# Nanobody variants against an antibiotic biosynthesis monooxygenase

The target is an antibiotic biosynthesis monooxygenase from Pseudomonadota.

Target sequence: MTSKVLTVVAQLTAKPGQEEELGRRLRNMIPPTRVEKGCINYDLHRSNDDPATWMFYENWESKEDLDAHIAAQHFTDFQKVKDEVLAKEMVVQYFSPIKGD

Starting nanobody: QVQLVESGGGLVQPGGSLRLSCAASGFTTETFAKVDLGWFRQAPGQGLEAVAAIDAEEGLIYYADSVKGRFTISRDNSKNTLYLQMNSLRAEDTAVYYCAAKERAESGGEPSRTYWGQGTLVTVSS

Predicted complex (target, then binder):
């Protein structure tokens, strides 16, 4: 079985008044994630229309590498306290890159 | 060609200090300044844990909650070297510590290369 790049788009919505705190916590995850095996990119974005909405755009060399990220302490530490800052569950979508011409 | 070599591990009593170094070869000073760097550790029977990390561009620094206030990560780009100052060491800090370096992908979807050192053992015995 060959490894295939997996694209992740994860949307996070802050509670009212927690928009900047969510951003701070999300930025804190960037350095350890970028050095993880298989992390191609880990890019944080903020919605231009809704300051409560944040988004990660990620690419991983394999599903196994993504699974290791999900199990990593820096990610699970955020998960333990997410209810302090998130208005609703994180929305995660998975994509496969399509080669262009 | 890129190699990461950790040093500075050893046996230390609880409450003691160690300074780990990670010497990177195969990078120029300009190239090394553009890589993301981190220290990971693995204790017996446990998975790999990111201890501290520092990105290249924004200088963002991460510490695991278990080491905050005790460990300090730093980089010296003129010497192509990453450091971890470890103070107030505890038995639970016993692990093999690995240096990692990641070149950023210029655009999303492109593979990037992660380099790992061979590790240096830190033992904190009571």
């Amino acid at each position: 079985m060959t490894s295939k790049v997996l694209t992740v788009v994860a949307q996070l919505t802050a509670k009212p008044g927690q928009e900047e705190e969510l951003g701070r916590r999300l930025r804190n995850m960037i350095p350890p994630t970028r050095v993880e095996k298989g992390c191609i990119n880990y890019d944080l974005h903020r919605s231009n229309d809704d300051p409560a909405t944040w988004m990660f755009y990620e690419n991983w060399e394999s599903k196994e590498d993504l699974d290791a990220h999900i199990a990593a302490q820096h990610f699970t530490d955020f998960q333990k306290v997410k209810d302090e800052v998130l208005a609703k569950e994180m929305v995660v979508q998975y994509f496969s890159p399509i080669k262009g011409d | 060609q890129v190699q990461l070599v950790e040093s500075g591990g050893g046996l230390v009593q609880p409450g003691g200090s160690l300074r780990l170094s990670c010497a990177a070869s195969g990078f120029t000073t300009e190239t090394f300044a553009k890589v993301d760097l981190g220290w990971f550790r693995q204790a017996p029977g446990q998975g790999l844990e990111a201890v501290a990390a520092i990105d290249a561009e924004e200088g963002l620094i991460y510490y695991a909650d278990s080491v905050k206030g005790r460990f300090t990560i730093s980089r010296d780009n003129s010497k192509n070297t990453l450091y971890l100052q470890m103070n107030s060491l505890r038995a639970e800090d016993t692990a093999v510590y690995y240096c990692a370096a990641k070149e950023r992908a210029e655009s999303g979807g492109e593979p990037s290369r992660t380099y790992w050192g061979q590790g240096t053992l830190v033992t904190v015995s009571s």

All structures and binding outcomes here come from computer prediction, and none has been measured.

## CDR2 and its neighbours

For the I54V mutant (numbering is sequential along each chain), predicted binding improves over the start. This CDR2 residue only grazes the target's Pro31 as either isoleucine or valine, so the contacts don't explain the gain. The mutant becomes the template, the best design so far and the base for further swaps.

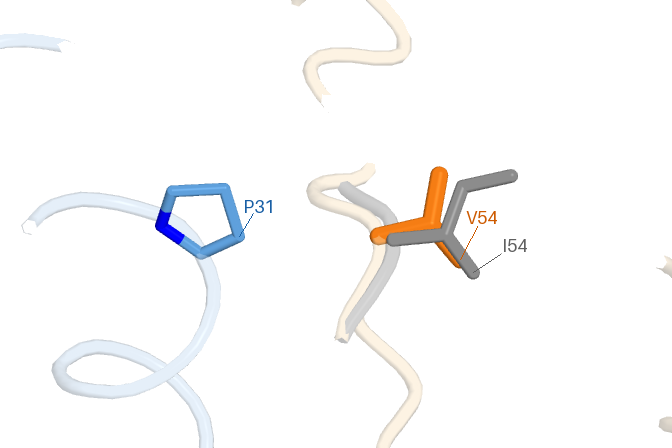
I54V beside target Pro31, with the old side chain in gray, the new one in orange and target residues in blue. The close-ups each come from a single predicted structure, whose polar contacts are dashed; a bond that most other predictions lack is treated as absent in the text.

If you make L37I, G38E and Y62E, predicted binding goes down sharply. In the template, CDR1's Leu37 and Gly38 brush target Val35, while CDR2's Tyr62 rests on target Asn28, Pro31, Pro32 and His74. The mutant can't be placed reliably. Glutamates plausibly suit this largely nonpolar patch poorly, but no single swap can be blamed.

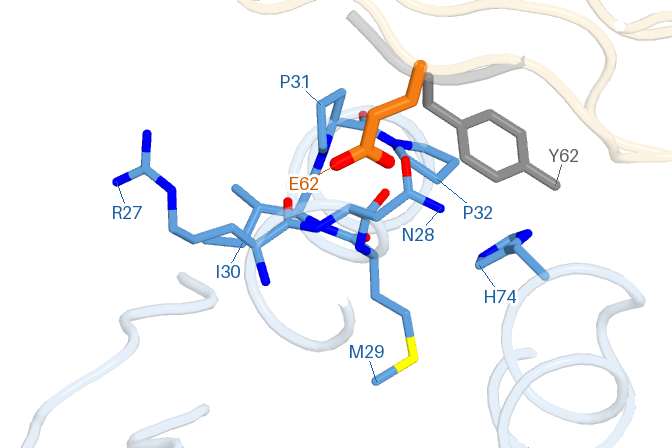
Y62E overlaid on the template's pose, with target residues Arg27 to Pro32 and His74.

Flagging E57Q, A100V and K102F: predicted to be much looser than the template. CDR2's Glu57 forms a salt bridge with target Arg34, which neutral Gln57 hardly reaches. In CDR3, Val100 settles against target Val35, and Phe102 lies on target Arg34 and Val35 without the lysine's hydrogen bonds to the target backbone at Glu36 and Cys39. The added packing apparently can't replace the polar contacts.

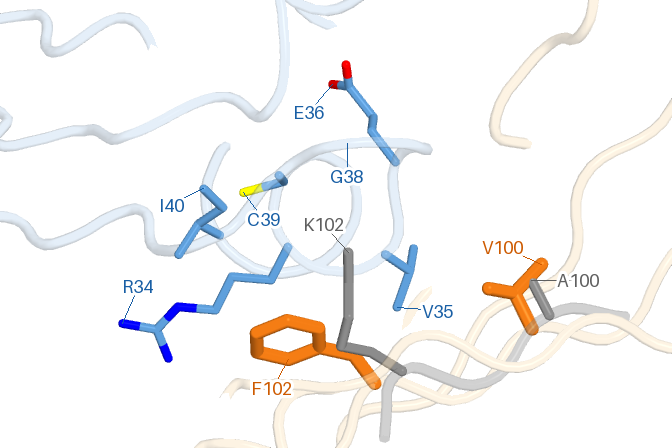
K102F and A100V near target Arg34, Val35, Glu36 and Cys39.

The L60Q mutant looks like a worse binder than the template in the prediction. CDR2's Leu60 leans on target Arg27, whereas Gln60 shifts onto target Pro31. An arginine's carbon stalk and a proline ring both offer nonpolar surface, which probably suits leucine better than an amide.

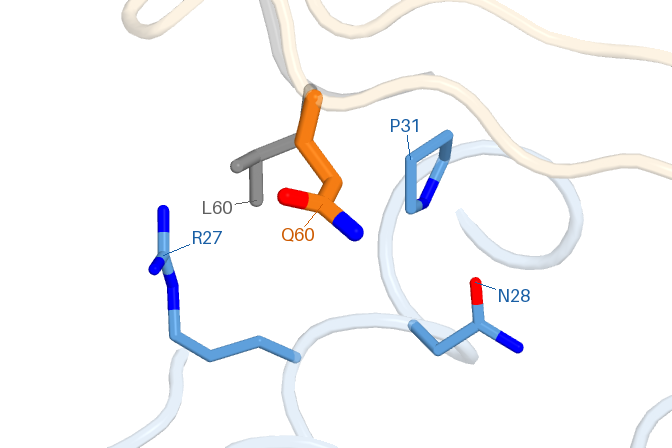
L60Q with target Arg27, Asn28 and Pro31.

For the A53Y, V54K and K102N mutant, predicted binding deteriorates badly, and no dependable pose emerges. The binder's Ala53 sits against target Pro31 and Pro32, where tyrosine may not fit. Lys54 adds a charge beside it, and Asn102 is probably too short to reach the target backbone as lysine does. Any of the three could be responsible.

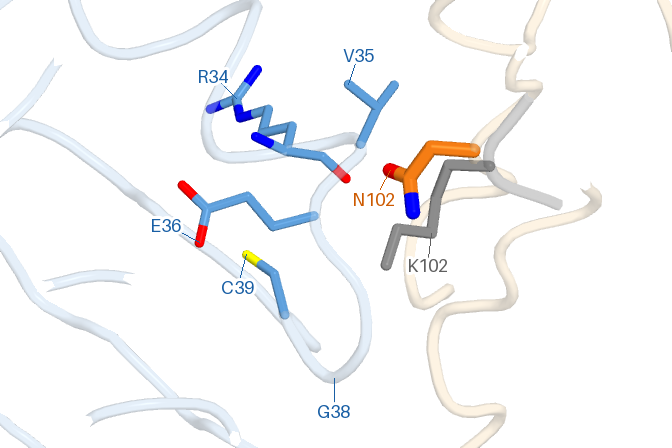
K102N overlaid on the template's pose, near target Val35, Glu36 and Cys39.

## The CDR3 loop

If you make G108L, G109Y and R113P, predicted binding goes up. None of the old residues holds a lasting target contact. Now Leu108 lies on target Asn59 and Pro97, and Tyr109 on target Lys99, so the loop covers more surface. Pro113 stays off the target but may stiffen the loop. Elsewhere, the binder's Thr114 gains a hydrogen bond to the backbone of target Val35, while the binder's Lys102 loses both its bonds to the target backbone. All three swaps join the template.

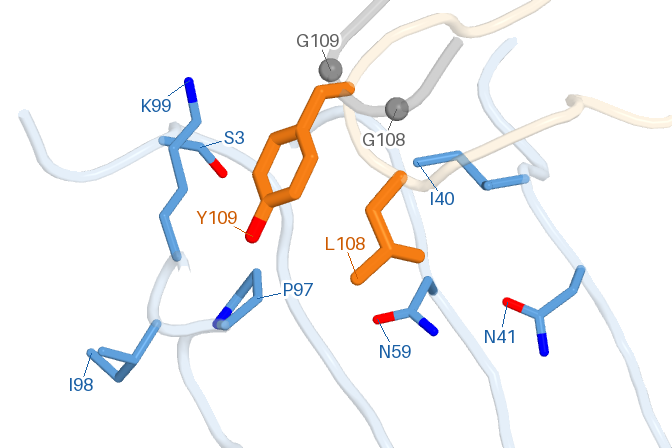
G108L and G109Y near target Asn59, Pro97 and Lys99, with the old binder overlaid on the new pose.

Flagging R104Q, L108G and Y109G: expected to be far looser than the template. The glycines give up the packing on target Asn59, Pro97 and Lys99. The binder's Arg104 pairs with target Asp43 despite the like charge of target Arg34 nearby, and Gln104 rests on Arg34 with neither the repulsion nor the bridge. Lost loop packing is a likely cost, though it isn't isolated.

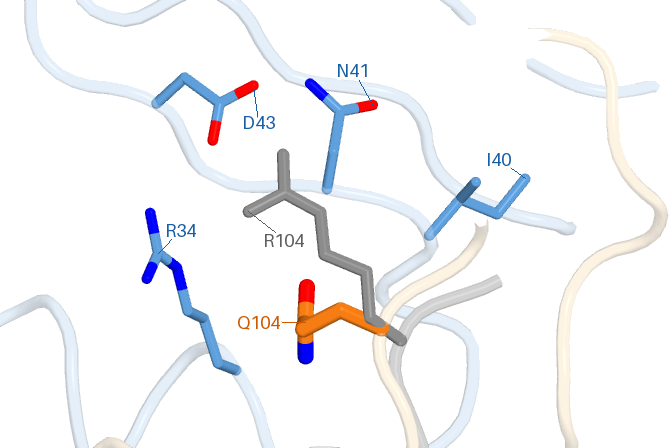
R104Q with target Arg34, Ile40, Asn41 and Asp43.

## Contacts along the target's helices and strands

The Y62R mutant looks like a far worse binder than the template, as modelled. Arg62 still lies against target Asn28, Pro31 and Pro32, and even hydrogen-bonds to the Asn28 backbone, but it loses target His74. A flat aromatic ring probably fits the two prolines and the histidine better than a flexible, charged chain.

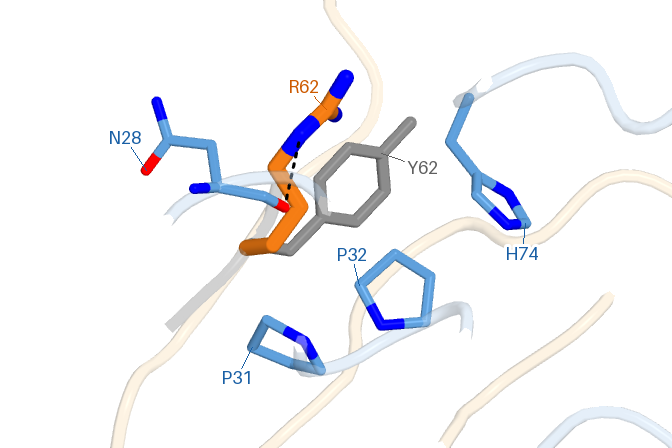
Y62R with target Asn28, Pro31, Pro32 and His74.

For the D36S, L60W and Y109W mutant, predicted binding is about unchanged. CDR1's Ser36 touches target Arg34 as the aspartate does. Trp60 keeps target Arg27 and Ile30 but loses Pro31, and Trp109 spreads from target Lys99 onto Pro97 and Ile98. Both sites seem to accept a large ring, but the combination brings no net gain and isn't kept.

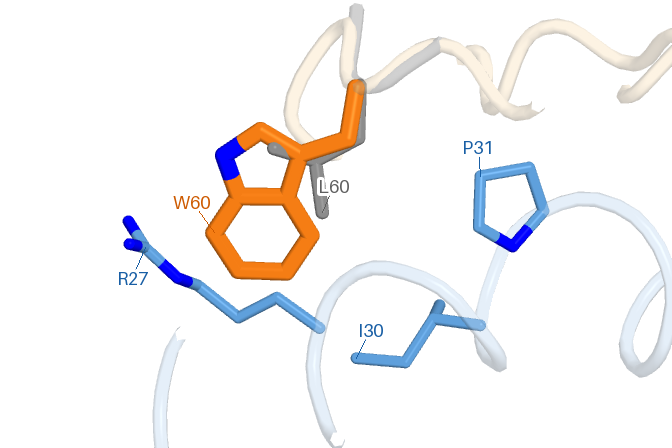
L60W with target Arg27, Ile30 and Pro31.

If you make D55P, A105V and L108F, predicted binding drops steeply. CDR2's Asp55 rests on target Pro31 and forms a salt bridge with target Arg34, whereas Pro55 loses the bridge and most of the packing. Val105 only skims target Ile40, like the alanine, and Phe108 adds Ile40 to the leucine's contacts. Pro55 is the natural suspect, since it also constrains the backbone, but the other swaps may contribute.

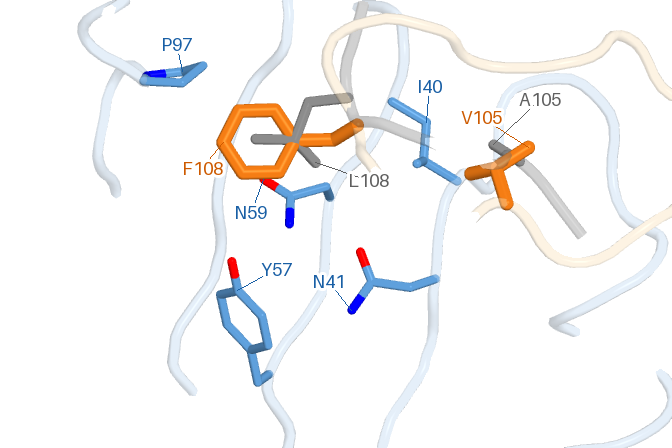
L108F and A105V near target Ile40, Asn59 and Pro97.

Flagging R104Q, L108G and P111R: predicted to be looser than the template. Gln104 loses the bridge to target Asp43, Gly108 leaves target Asn59 and Pro97, and Arg111 lies on target Glu61 as the proline does. The binder's Tyr109 moves onto the patch that leucine vacates. That cover, or Arg111, may be why the loss is milder than with glycine at both 108 and 109.

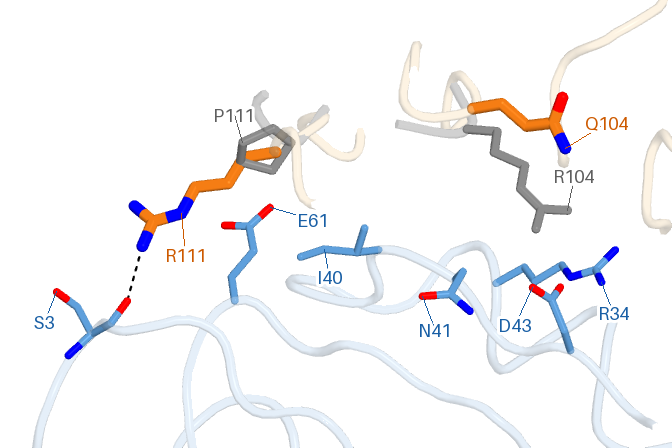
P111R and R104Q near target Arg34, Asp43 and Glu61.

## CDR1 and the surrounding loops

The D36N mutant is predicted to be neither a better nor a worse binder than the template, and isn't kept. Asn36 sits against target Arg34 just as Asp36 does. The aspartate forms no salt bridge there, so its charge probably matters little.

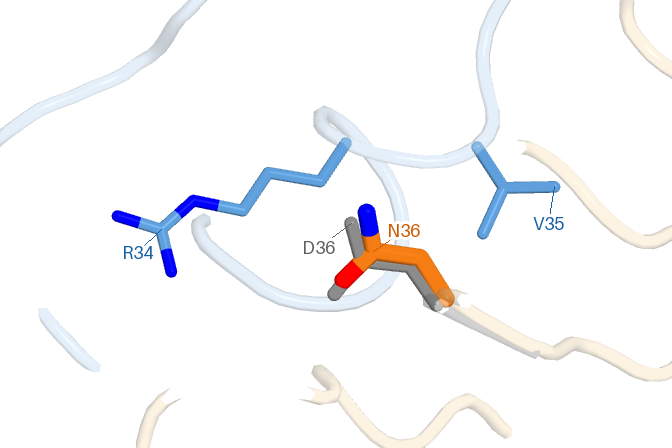
D36N with target Arg34 and Val35.

For the D36Y, E57D and T114L mutant, predicted binding holds about level. Tyr36 still touches target Arg34, and the shorter Asp57 keeps its salt bridge to that arginine. Leu114 trades a hydrogen bond to the target backbone for packing on target Val35 and Lys37. The binder's Arg104 loses both its bridge to target Asp43 and its repulsion from Arg34. These exchanges may cancel, and the template stays.

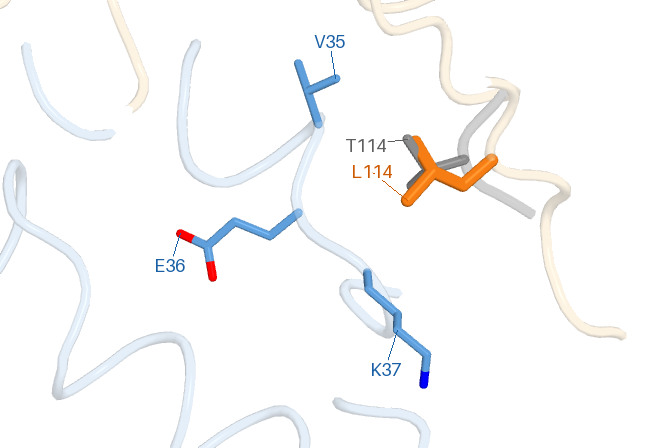
T114L with target Val35, Glu36 and Lys37.

If you make Y62W, predicted binding goes down a long way. Trp62 touches the same target residues as tyrosine (Asn28, Pro31, Pro32 and His74), so its contacts don't explain the loss. The binder's Leu60 does slip off target Ile30, hinting that the bigger ring disturbs the local fit. Being aromatic is apparently not enough here.

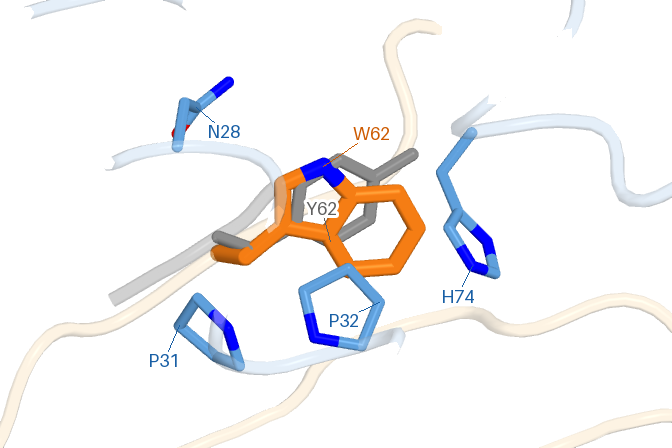
Y62W with target Asn28, Pro31, Pro32 and His74.

Flagging F32Y, E103R and P111R: predicted to be tighter than the template. Binder positions 32 in CDR1 and 103 in CDR3 have no stable target contact before or after. Arg111 keeps the proline's packing on target Glu61 and adds a salt bridge to it. That charge pair is the most visible explanation, though the other swaps could act indirectly. All three are carried forward.

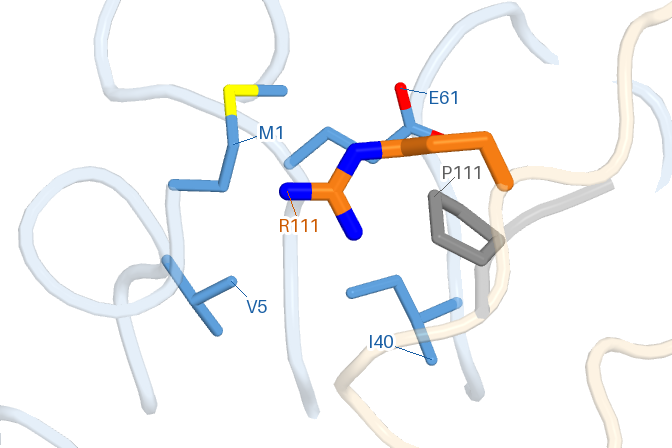
P111R with target Met1, Val5, Ile40 and Glu61.

The D55I, I61S and T114K mutant looks like a much worse binder than the template in the prediction. Ile55 lies on target Pro31 and Arg34 but can't pair with the arginine's charge, and the binder's Glu57 loses its bridge to Arg34 too. Ser61 grazes target Asn28 and Pro31 as isoleucine does, and Lys114 exchanges threonine's hydrogen bond for packing on target Val35 and Lys37. Leaving Arg34 without its acidic partners is probably costly.

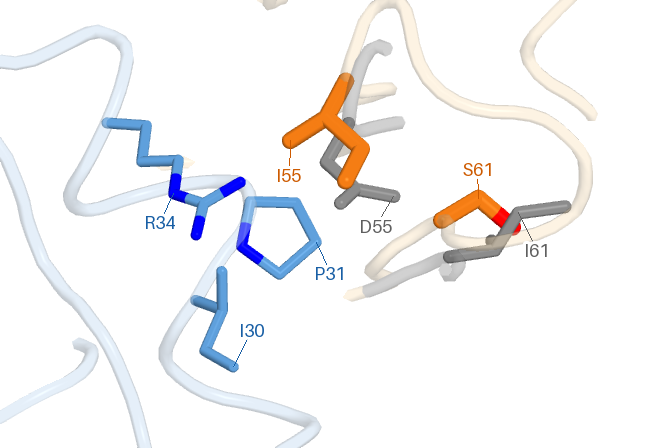
D55I and I61S with target Ile30, Pro31 and Arg34.

For the G38K, L108N and Y109F mutant, predicted binding deteriorates severely. Lys38 presses onto target Pro32 and Val35, where glycine takes up almost no room. The binder's framework Phe40 loses Val35 and its Glu57 loses target Arg34, which suggests crowding. Asn108 keeps the leucine's contacts and adds a hydrogen bond to target Asn59, and the ring at 109 moves from target Thr2 to Pro97 and Lys99. The three effects can't be separated.

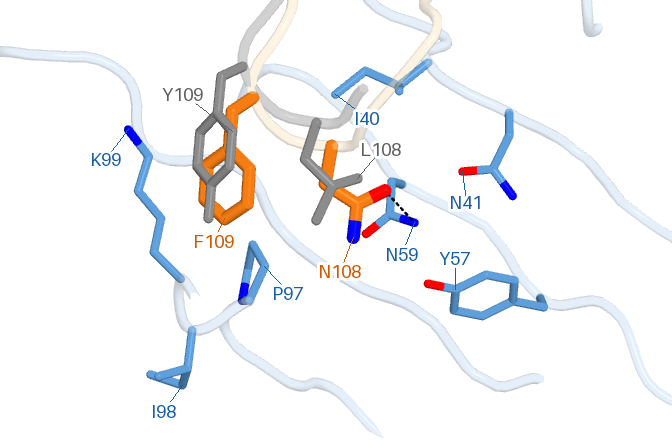
L108N and Y109F near target Asn59, Pro97 and Lys99.

If you make L37F, K102I and R104N, predicted binding falls heavily, with no trustworthy pose to inspect. In the template, Leu37 brushes target Val35, Lys102 lies along target Val35 and Cys39, and Arg104 pairs with target Asp43. Shortening two long, basic side chains may undo those contacts, and Phe37 could distort CDR1.

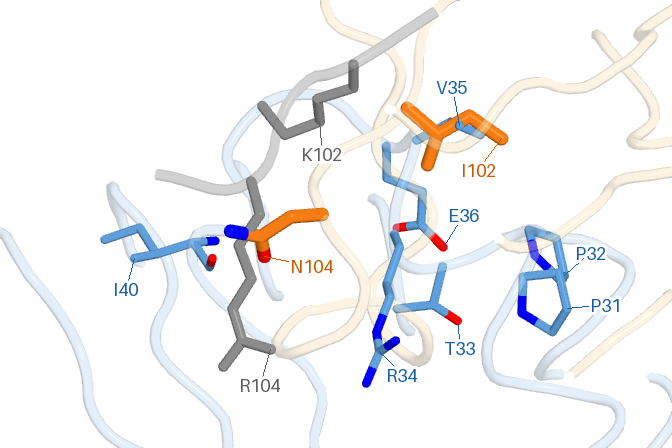
K102I and R104N overlaid on the template's pose, near target Arg34, Val35 and Ile40.

Flagging D36I, K102S and Y109W: computed to be far looser than the template, again without a reliable pose. The template's Asp36 touches target Arg34, and its Tyr109 touches target Thr2. Other residues at 36, and Trp109 itself, appear in mutants that hold level. Suspicion therefore falls on Ser102, probably too small to cover target Val35 and Cys39 as lysine does.

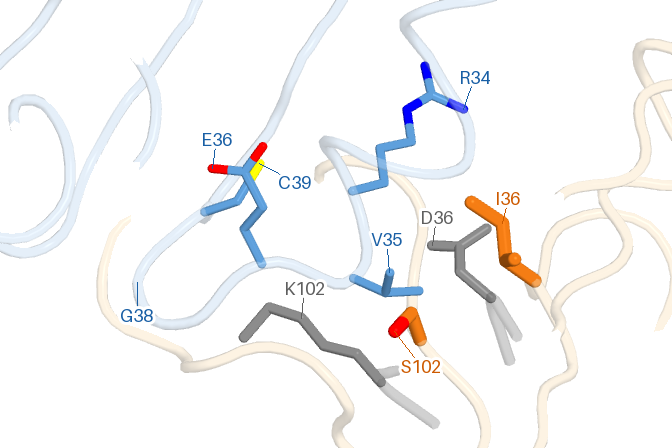
K102S and D36I overlaid on the template's pose, near target Arg34, Val35 and Cys39.

## The whole interface

The best design carries F32Y, I54V, E103R, G108L, G109Y, P111R and R113P. It is predicted to bind far better than the start, with a confidently modelled interface.

Final nanobody: QVQLVESGGGLVQPGGSLRLSCAASGFTTETYAKVDLGWFRQAPGQGLEAVAAVDAEEGLIYYADSVKGRFTISRDNSKNTLYLQMNSLRAEDTAVYYCAAKRRAESLYERSPTYWGQGTLVTVSS

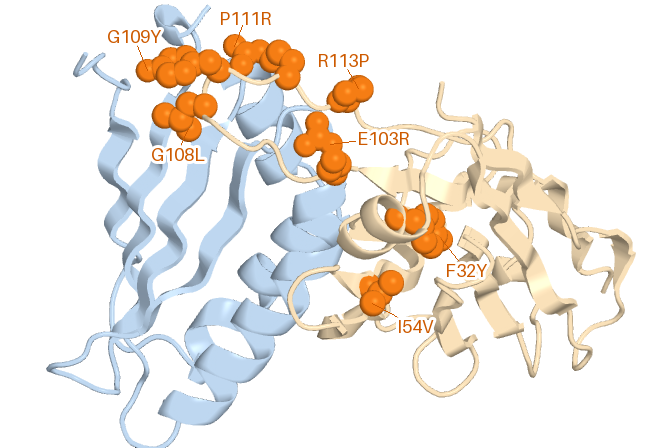
The final complex, with the target in pale blue, the binder in pale orange and side chains that differ from the start as orange spheres.

Against the target's Pro31 and Pro32, the predictions favor tyrosine at binder position 62, where arginine and tryptophan each cost a great deal. They also favor a nonpolar side chain at 60, valine over isoleucine at 54, and acids at 55 and 57 to pair with target Arg34.

In CDR3, they favor lysine at 102 along target Val35 and Cys39, leucine at 108 on target Asn59 and Pro97, an aromatic ring at 109, and arginine at 111 facing target Glu61. These preferences, like those at 55 and 57, rest on combined swaps and are less certain. Binder position 36 looks tolerant.

The predictions argue against replacing the binder's Tyr62 or Lys102, removing the acids around target Arg34, or trimming binder positions 108 and 109 to glycine. More tentatively, they disfavor bulky or charged replacements for the binder's Gly38 and Ala53, where the target helix seems to leave little room.